Designing a nanobody against ribosomal protein bS6

Let us begin with a leucine. It sits in a helix of our target, the bacterial small ribosomal subunit protein bS6, and CDR1, CDR2 and CDR3 of our starting nanobody all reach toward it.

Here is the target: MALRPYETMIVFDTTVDAQSIQQALDRALETIRNHGGSPGALDRWGKRPLAYEIKKRKEGYYVVVEFAGESSTVDELDRILTLSDEVLRFKILRRHDRAPARVAAEA

And here is the starting binder: QVQLQESGGGLVQAGGSLRLSCAASGNSLSIRARGWYRQAPGKEREFVAAINWNGYTNYADSVKGRFTISRDNAKNTVYLQMNSLKPEDTAVYYCASGLPTYWGQGTQVTVSS

In silico complex, binder last:
């Protein structure tokens, strides 16, 4: 079964402690693993201004996670992130020009 | 730490509508993500809809376009508007908070053909 490359940008609430953010991130990664996917590169962008105020917050903690997965992986990740109170916003994108994480061994 | 109370279930003919409500109470009533799940006889509980604290919604494919989740933060209540109901929507509907951390007791929805 061929996995497809995705990335998700997750914007965490900076008013919660760092342990809570890490737990929410770990839950997202575990969701990917448990639903046919494989997490790849994780890029922490840190605190950034929000384009618009969310929950009276003017900034968020941005993380981008690359992963390989199936449609079921994406559907469950979307559901879990929707239900995660530590998450202010997120977006999941399919990356047609990238190798899947499982086969991302580069020449 | 949170109690959830569903209401609004009942018997309705196919094609009809129902509106479910889920009121939250407890000592930690900050605005939280909420979801609806359902369990038909002989089946596992399945996800129906979720709304996060800022209004982003997520729906199961089987209900998209027919069901709408919404919230009234002043009342700590979420709603599930169910339109164009089908016999296969017959189930006990549960409200949930978090991932889920808390469950309501359920409300029966029966859709007759």
């Amino acid at each position: 079964m061929a996995l497809r490359p995705y990335e998700t940008m997750i914007v965490f609430d900076t008013t919660v402690d760092a342990q809570s953010i890490q737990q929410a991130l770990d839950r997202a990664l575990e969701t990917i693993r448990n639903h046919g996917g494989s997490p790849g590169a994780l890029d922490r962008w840190g605190k950034r201004p929000l384009a618009y105020e969310i929950k009276k917050r003017k900034e968020g903690y941005y993380v981008v996670v690359e992963f390989a997965g199936e449609s079921s992986t994406v559907d469950e990740l979307d559901r879990i992130l929707t239900l995660s109170d530590e998450v202010l916003r997120f977006k999941i994108l399919r990356r047609h020009d990238r190798a899947p994480a499982r086969v991302a061994a580069e020449a | 730490q949170v109690q959830l109370q569903e209401s609004g279930g009942g018997l309705v003919q196919a094609g009809g509508s129902l509106r479910l409500s889920c009121a939250a109470s407890g000592n930690s009533l900050s605005i939280r993500a909420r979801g609806w799940y359902r369990q038909a006889p002989g089946k596992e509980r399945e996800f129906v809809a979720a709304i996060n604290w800022n209004g982003y919604t997520n729906y199961a494919d089987s209900v998209k376009g027919r069901f709408t989740i919404s919230r009234d933060n002043a009342k700590n209540t979420v709603y599930l508007q169910m339109n164009s109901l089908k016999p296969e929507d017959t189930a006990v509907y549960y409200c949930a908070s978090g991932l889920p951390t808390y469950w309501g007791q359920g409300t029966q929805v029966t859709v007759s053909s």

Numbering runs sequentially along each chain, without an antibody scheme. All our structures are modeled, so take every effect on binding as a prediction rather than a measurement.

Our leucine is the target's L83, and the binder's A33, A50 and L99 rest against it. Nearby, the target offers D78, R79 and T82 on a helix, D85 in a loop, and L88 and F90 on a strand. Each step makes replacements in the best design so far, which we call the incumbent.

1. We change W to Y at position 53 and Y to Q at position 56, both in CDR2, and L to Y at position 99 in CDR3. W53 lies against the target's I54, K55 and L88, Y56 hydrogen-bonds to its D78, and L99 meets its R27, I80 and L83. This variant, set against the incumbent, is a weaker predicted binder. It finds no dependable placement, perhaps because CDR2 gives up aromatic surface, and we keep the starting design.

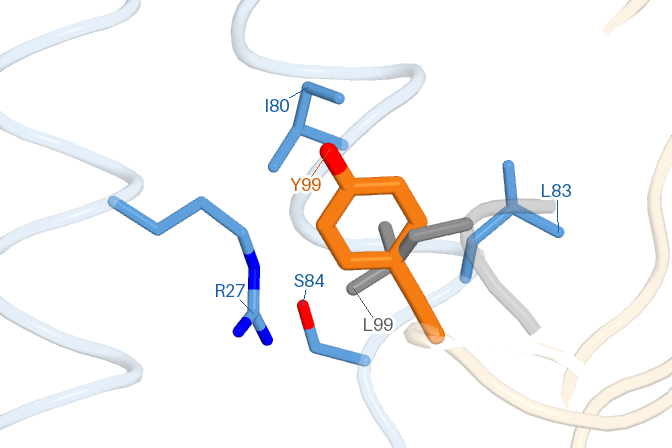
L to Y at position 99, with the old side chain gray, the new one orange, and target residues R27, I80 and L83 blue. Only one of the repeated predictions is pictured each time, with dashes for its possible hydrogen bonds; the text follows the consensus of the predictions, so the two can differ.

2. Next come I to T at position 31 in CDR1, Y to E at position 56, and L to K at position 99. I31 grazes the target's K55, while Y56 engages its D78 and L99 its R27. These replacements may render the binder far less potent in predicted binding. The model cannot settle on a complex. Like charges are a possible cause, with glutamate arriving near the target's D78 and lysine near its R27.

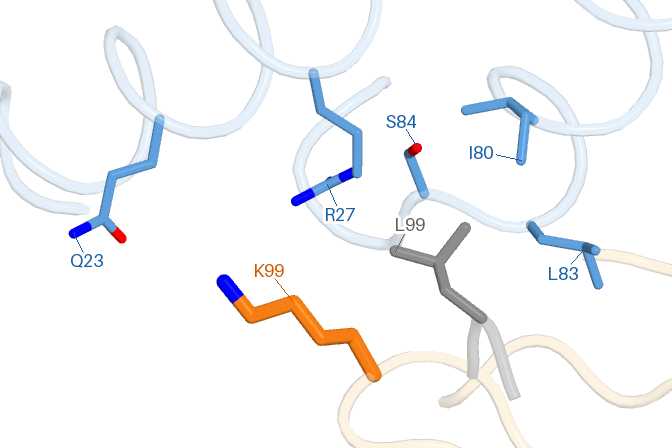
L to K at position 99, overlaid on the earlier pose, with target residues R27, I80 and L83.

3. Now take R to M at position 32 in CDR1 and N to S at position 58 in CDR2. R32 forms a salt bridge with the target's D85, and N58 hydrogen-bonds to its D78 while touching R79 and T82. Note the result: predicted binding goes down sharply. The new geometry is uncertain, but both acidic target residues plausibly lose a partner.

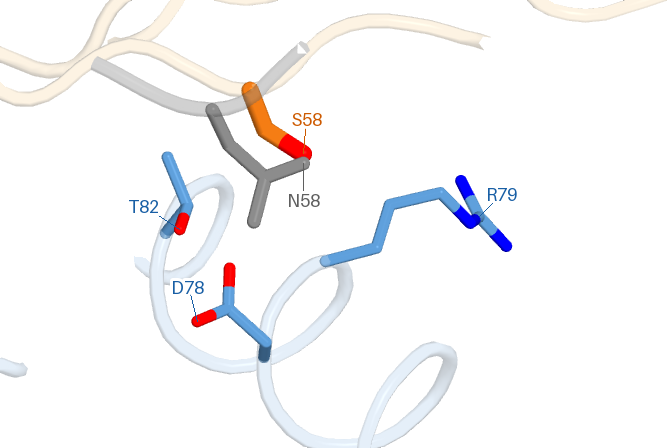
N to S at position 58, with target residues D78, R79 and T82.

4. Consider N to R at position 54 in CDR2, where the asparagine only brushes the target's I54 and L88. From what the model says, this likely diminishes binding. We get no reliable structure, though a positive charge may be unwelcome so near the target's K55.

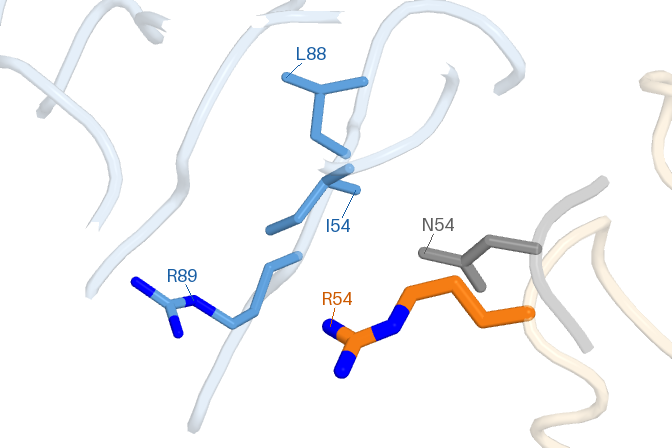
N to R at position 54, with target residues I54, L88 and R89.

5. In CDR1 we try R to S at position 34, which hardly reaches the target's L83. Set against the incumbent, the variant is a much weaker binder in the prediction. No clear binding mode emerges, and the faint original contact does not explain why. Perhaps the arginine supports the binder's own loops.

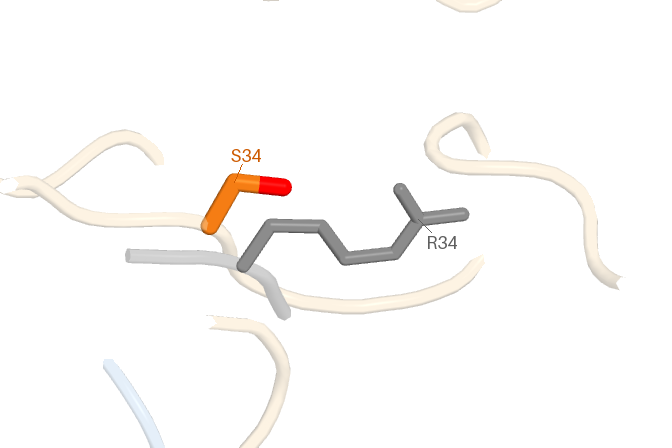
R to S at position 34, with no target residue near enough to draw.

6. We combine A to S at position 33 in CDR1 with N to H at position 52 and N to M at position 54 in CDR2. A33 touches the target's L83 and bonds through its backbone to D85, N52 rests on the target's T82, and N54 is scarcely engaged. Together these may render the binder far more potent, as modeled, and they give us a new incumbent. S33 adds a side-chain hydrogen bond to the target's D85, H52 bonds to the backbone of its S84 and V87, and M54 settles against its I54, K55 and L88. These gains seem to outweigh the loss of the binder's R32 salt bridge and a reshuffling around W53, though we cannot credit any single replacement.

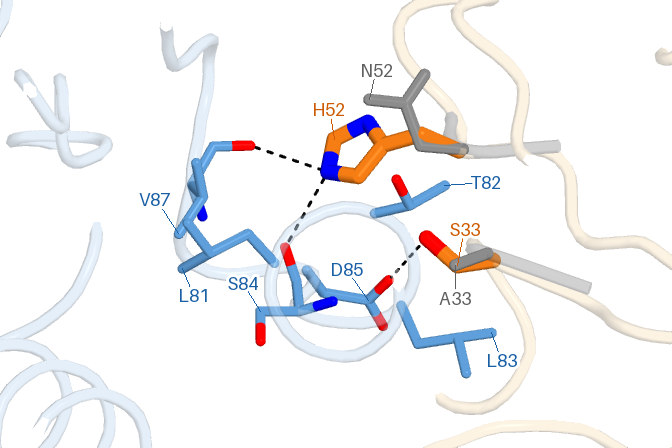
A to S at position 33 and N to H at position 52, with target residues T82, L83, S84, D85 and V87.

7. Now we change Y to K at position 56 and P to G at position 100 in CDR3. Here Y56 lies across the target's T82, L88, R89 and F90 and bonds to its V87 backbone, while P100 has no lasting contact. Note what happens: computed binding goes up, so both replacements are carried forward. K56 forms a salt bridge with the target's D78 and still touches F90, while G100 stays unengaged. The charge pairing is a plausible reason, although glycine could also alter the loop.

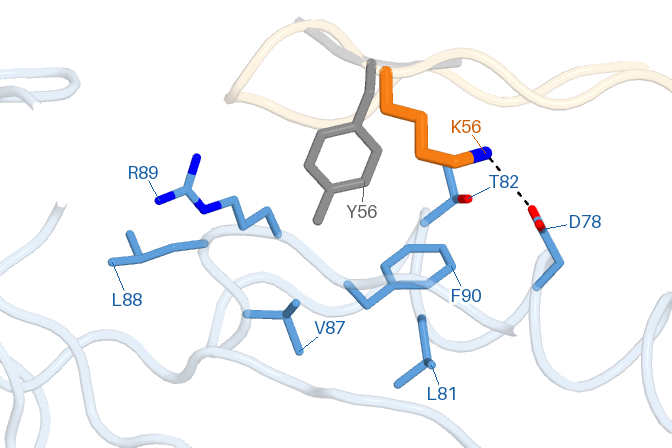
Y to K at position 56, with target residues D78, T82, L88 and F90.

8. We try S to Y at position 33 and A to R at position 50 in CDR2. Both old residues sit against the target's L83, and S33 also hydrogen-bonds to its D85 and T82 backbone. From what the model says, this pair likely diminishes binding greatly. The binder cannot be placed with confidence, and crowding around that leucine is a reasonable guess.

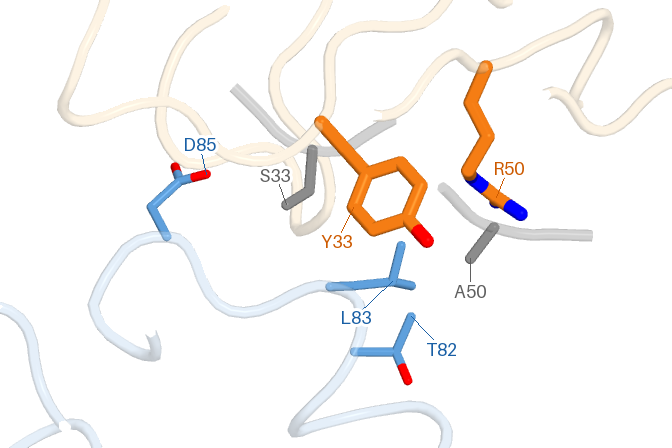
S to Y at position 33 and A to R at position 50, with target residues T82, L83 and D85.

9. Staying in CDR1, we take S to Q at position 33 and G to A at position 35. S33 holds the target's T82, L83 and D85, and G35 skims L83. Beside the incumbent, this variant is a far weaker predicted binder. Q33 reaches the target's S84 backbone but gives up serine's hydrogen bonds, and A35 remains marginal. The binder's H52 and W53 also lose bonds to the target's backbone, suggesting that added bulk disturbs the neighboring loop.

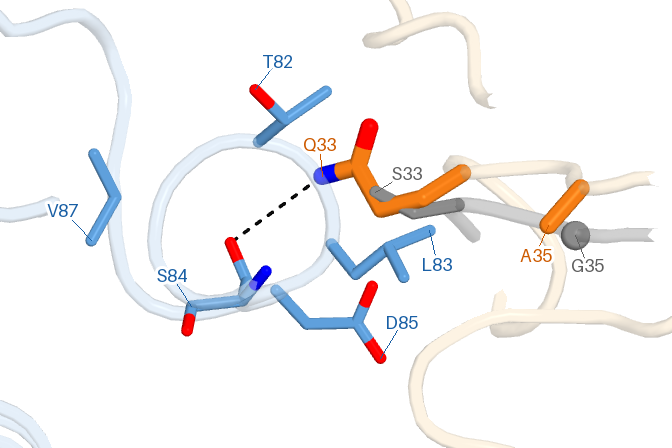
S to Q at position 33 and G to A at position 35, with target residues L83, S84 and D85.

10. Next are K to N at position 56 and L to I at position 99. K56 pairs with the target's D78 and leans on F90, while L99 covers its R27, I80 and L83. By prediction, these may leave the binder less potent than the incumbent. N56 only grazes the target's T82 and F90, and I99 loses its I80 contact. The missing salt bridge probably contributes, but this step does not isolate it.

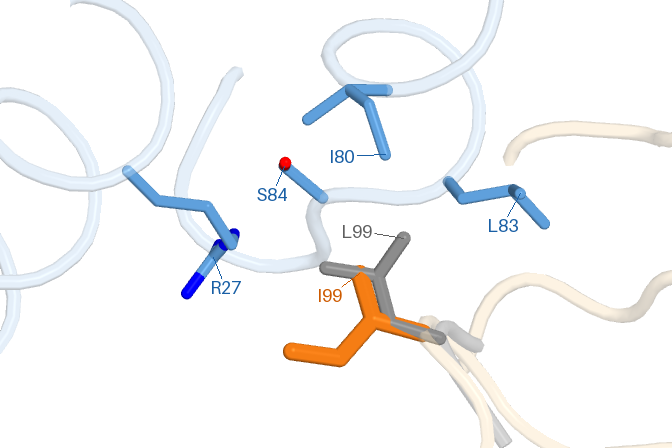
L to I at position 99, with target residues R27, I80 and L83.

11. We make S to T at position 33 and, in CDR3, G to R at position 98 and L to Y at position 99. The old residues all border the target's L83, G98 only faintly. Note the outcome: modeled binding goes down. Y99 gains hydrogen bonds to the target's R27, S84 and E86, and R98 brushes its D85. But T33 lacks serine's bond to the target's T82 backbone, and H52 leaves its L88. New bonds in CDR3 may not repay a poorer fit elsewhere.

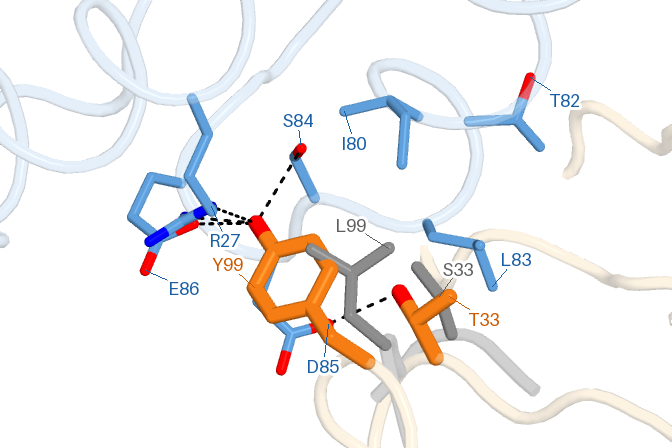
L to Y at position 99 and S to T at position 33, with target residues R27, T82, S84 and E86.

12. Consider S to I at position 28, a CDR1 residue with no persistent target contact. From what the model says, this likely enhances binding, and the variant becomes the incumbent. I28 makes no steady contact either. Yet the binder's R32 gains a hydrogen bond to the target's D85 backbone, and W53 now touches the target's D13 and bonds to its V87 backbone. The effect looks indirect, perhaps through the shape of CDR1.

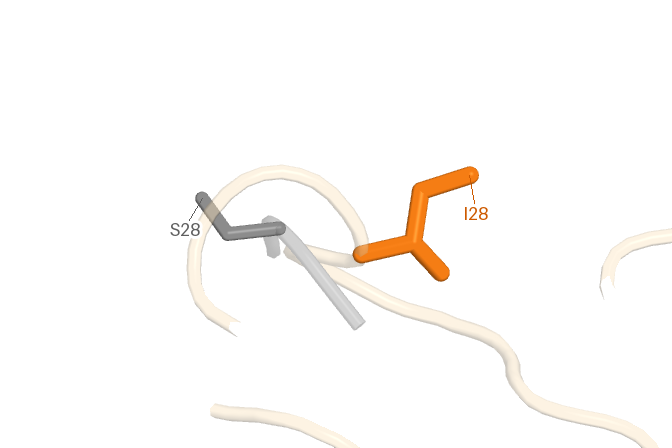
S to I at position 28, with no target residue near enough to draw.

13. Now we try L to D at position 99, where leucine currently rests on the target's R27 and L83. Set against the incumbent, the variant is a roughly equivalent predicted binder, so leucine stays. D99 keeps only a glancing contact with the target's L83. Either leucine's packing contributes little, or general attraction toward the target's R27 compensates, though no salt bridge appears.

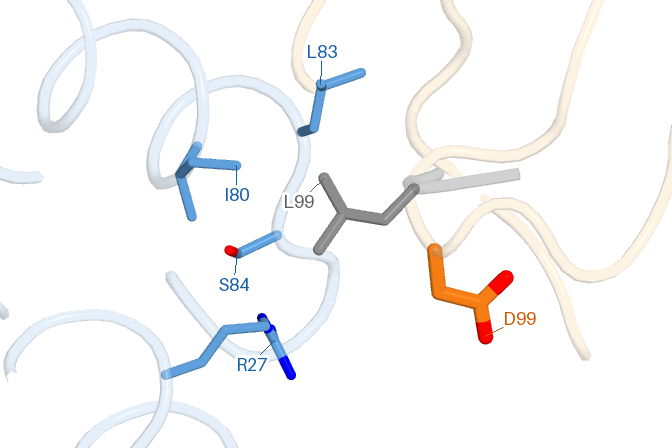
L to D at position 99, with target residues R27, I80 and L83.

14. We pair R to K at position 32 with A to D at position 50. R32 now forms a salt bridge with the target's D13 and hydrogen-bonds with its D85, while A50 touches its L83. These may render the binder far less potent in computed binding. No trustworthy arrangement appears. Lysine may not reproduce arginine's bonding, or aspartate may be costly to bury against a leucine.

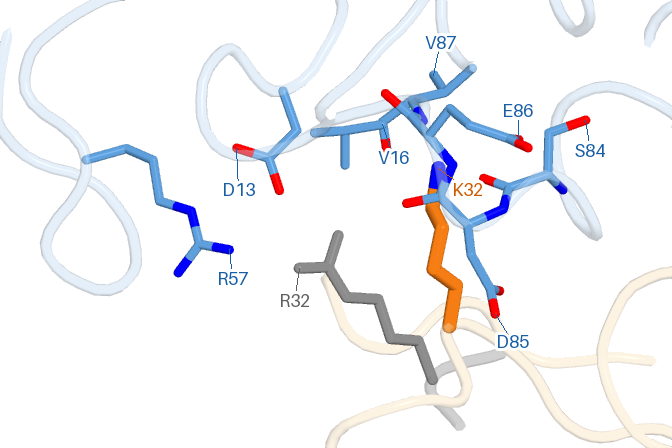
R to K at position 32, overlaid on the earlier pose, with target residues D13, R57 and D85.

15. We make K to Y at position 56, restoring the starting residue where lysine meets the target's D78 and F90. Note the effect: expected binding goes down. Y56 lies against the target's R89 instead, and the binder's S33 and W53 lose some contacts. Because this replacement stands alone, it shows a preference for lysine over tyrosine, probably owing to the salt bridge.

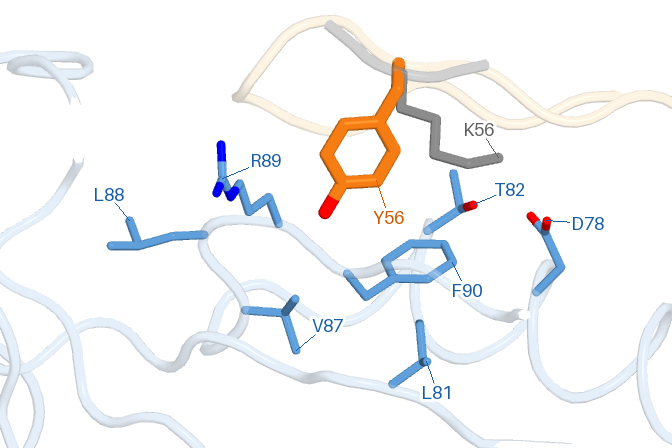
K to Y at position 56, with target residues D78, R89 and F90.

16. In CDR1 we take I to Y at position 31 and R to W at position 32. I31 skims the target's D85, and R32 engages both that aspartate and D13. From what the model says, the pair likely diminishes binding severely. The complex is too uncertain to inspect, but bulky neutral rings plausibly suit this acidic spot poorly.

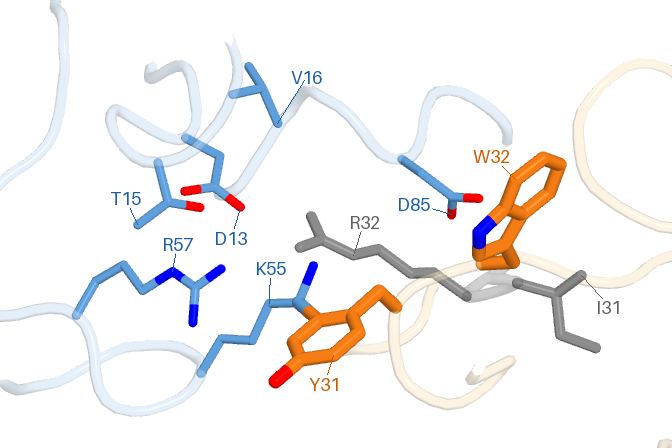
I to Y at position 31 and R to W at position 32, with target residues D13, R57 and D85.

17. Here is S to N at position 33 alone, where serine hydrogen-bonds to the target's D85 and T82 backbone. Compared with the incumbent, the variant is a weaker modeled binder. N33 bonds to the target's D85 and the backbone of its T82, L83 and S84, but its own backbone bond to D85 disappears, and the binder's H52 and W53 lose contacts. The larger side chain seems to gain bonds at its neighbors' expense.

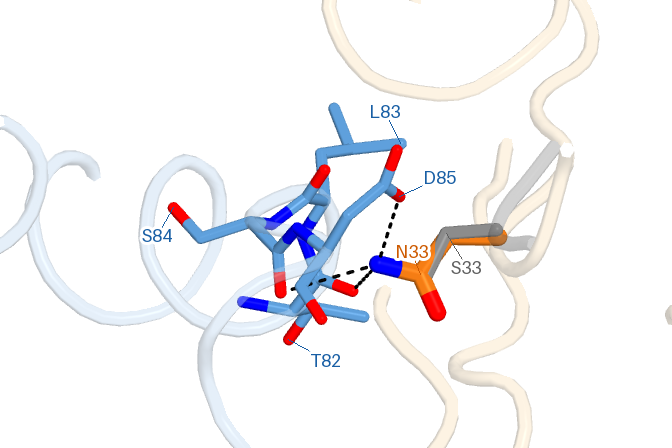
S to N at position 33, with target residues T82, L83, S84 and D85.

18. In CDR3 we change G to N at position 98 and L to F at position 99. G98 lightly touches the target's L83 and D85, and L99 rests on its R27 and L83. These may render the binder far less potent, according to the prediction. We have no convincing pose to read. Added bulk or the loss of glycine's backbone freedom could be responsible.

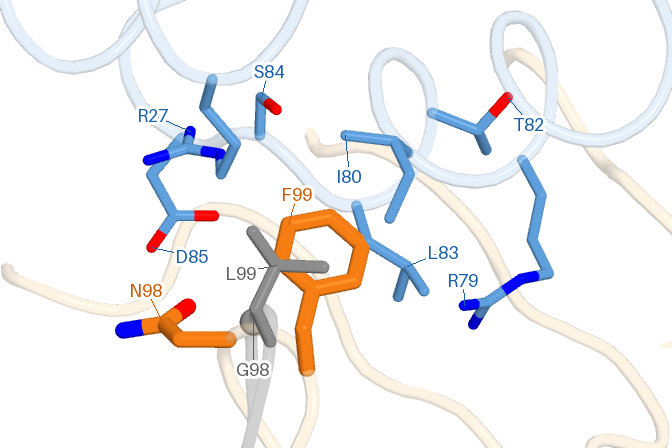
G to N at position 98 and L to F at position 99, overlaid on the earlier pose, with target residues R27, L83 and D85.

The best design overall is the incumbent from step 12: QVQLQESGGGLVQAGGSLRLSCAASGNILSIRSRGWYRQAPGKEREFVAAIHWMGKTNYADSVKGRFTISRDNAKNTVYLQMNSLKPEDTAVYYCASGLGTYWGQGTQVTVSS

It carries I28, S33, H52, M54, K56 and G100. Its interface is confidently modeled, and its predicted binding is far better than that of the starting design.

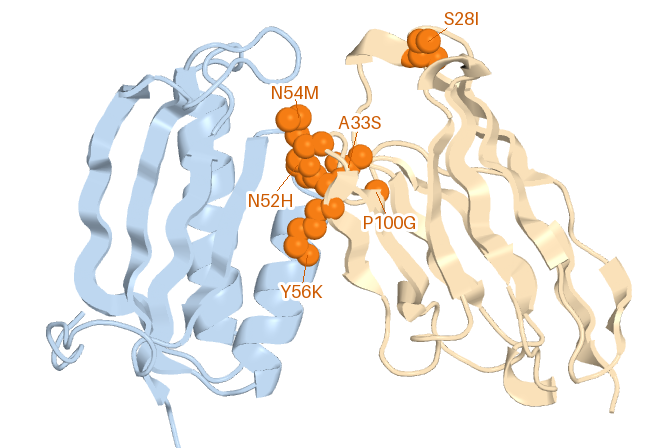
The whole final complex, with the target pale blue, the binder pale orange, and side chains that differ from the start as orange spheres.

So what does this target want? The predictions favor a binder that hydrogen-bonds along the target's stretch from T82 to V87, using arginine at position 32, serine at 33, histidine at 52 and tryptophan at 53. They favor hydrophobic cover for the target's I54 and L88, supplied by the binder's M54 with help from W53. They also favor partners for the acidic residues: the binder's R32 for the target's D13, and its K56 and N58 for D78. Of these choices, only serine at 33 and lysine at 56 are tested singly against an alternative. Isoleucine at 28 is favored too, apparently indirectly.

Position 99 tolerates aspartate as well as leucine, so it seems less demanding. The predictions argue against arginine at 54 and against trading R34 for serine. Above all, they favor keeping the binder small where it closes around the target's L83: every variant that goes beyond serine at 33, alanine at 50, or glycine at 35 or 98 fares worse, though mostly in company with other replacements.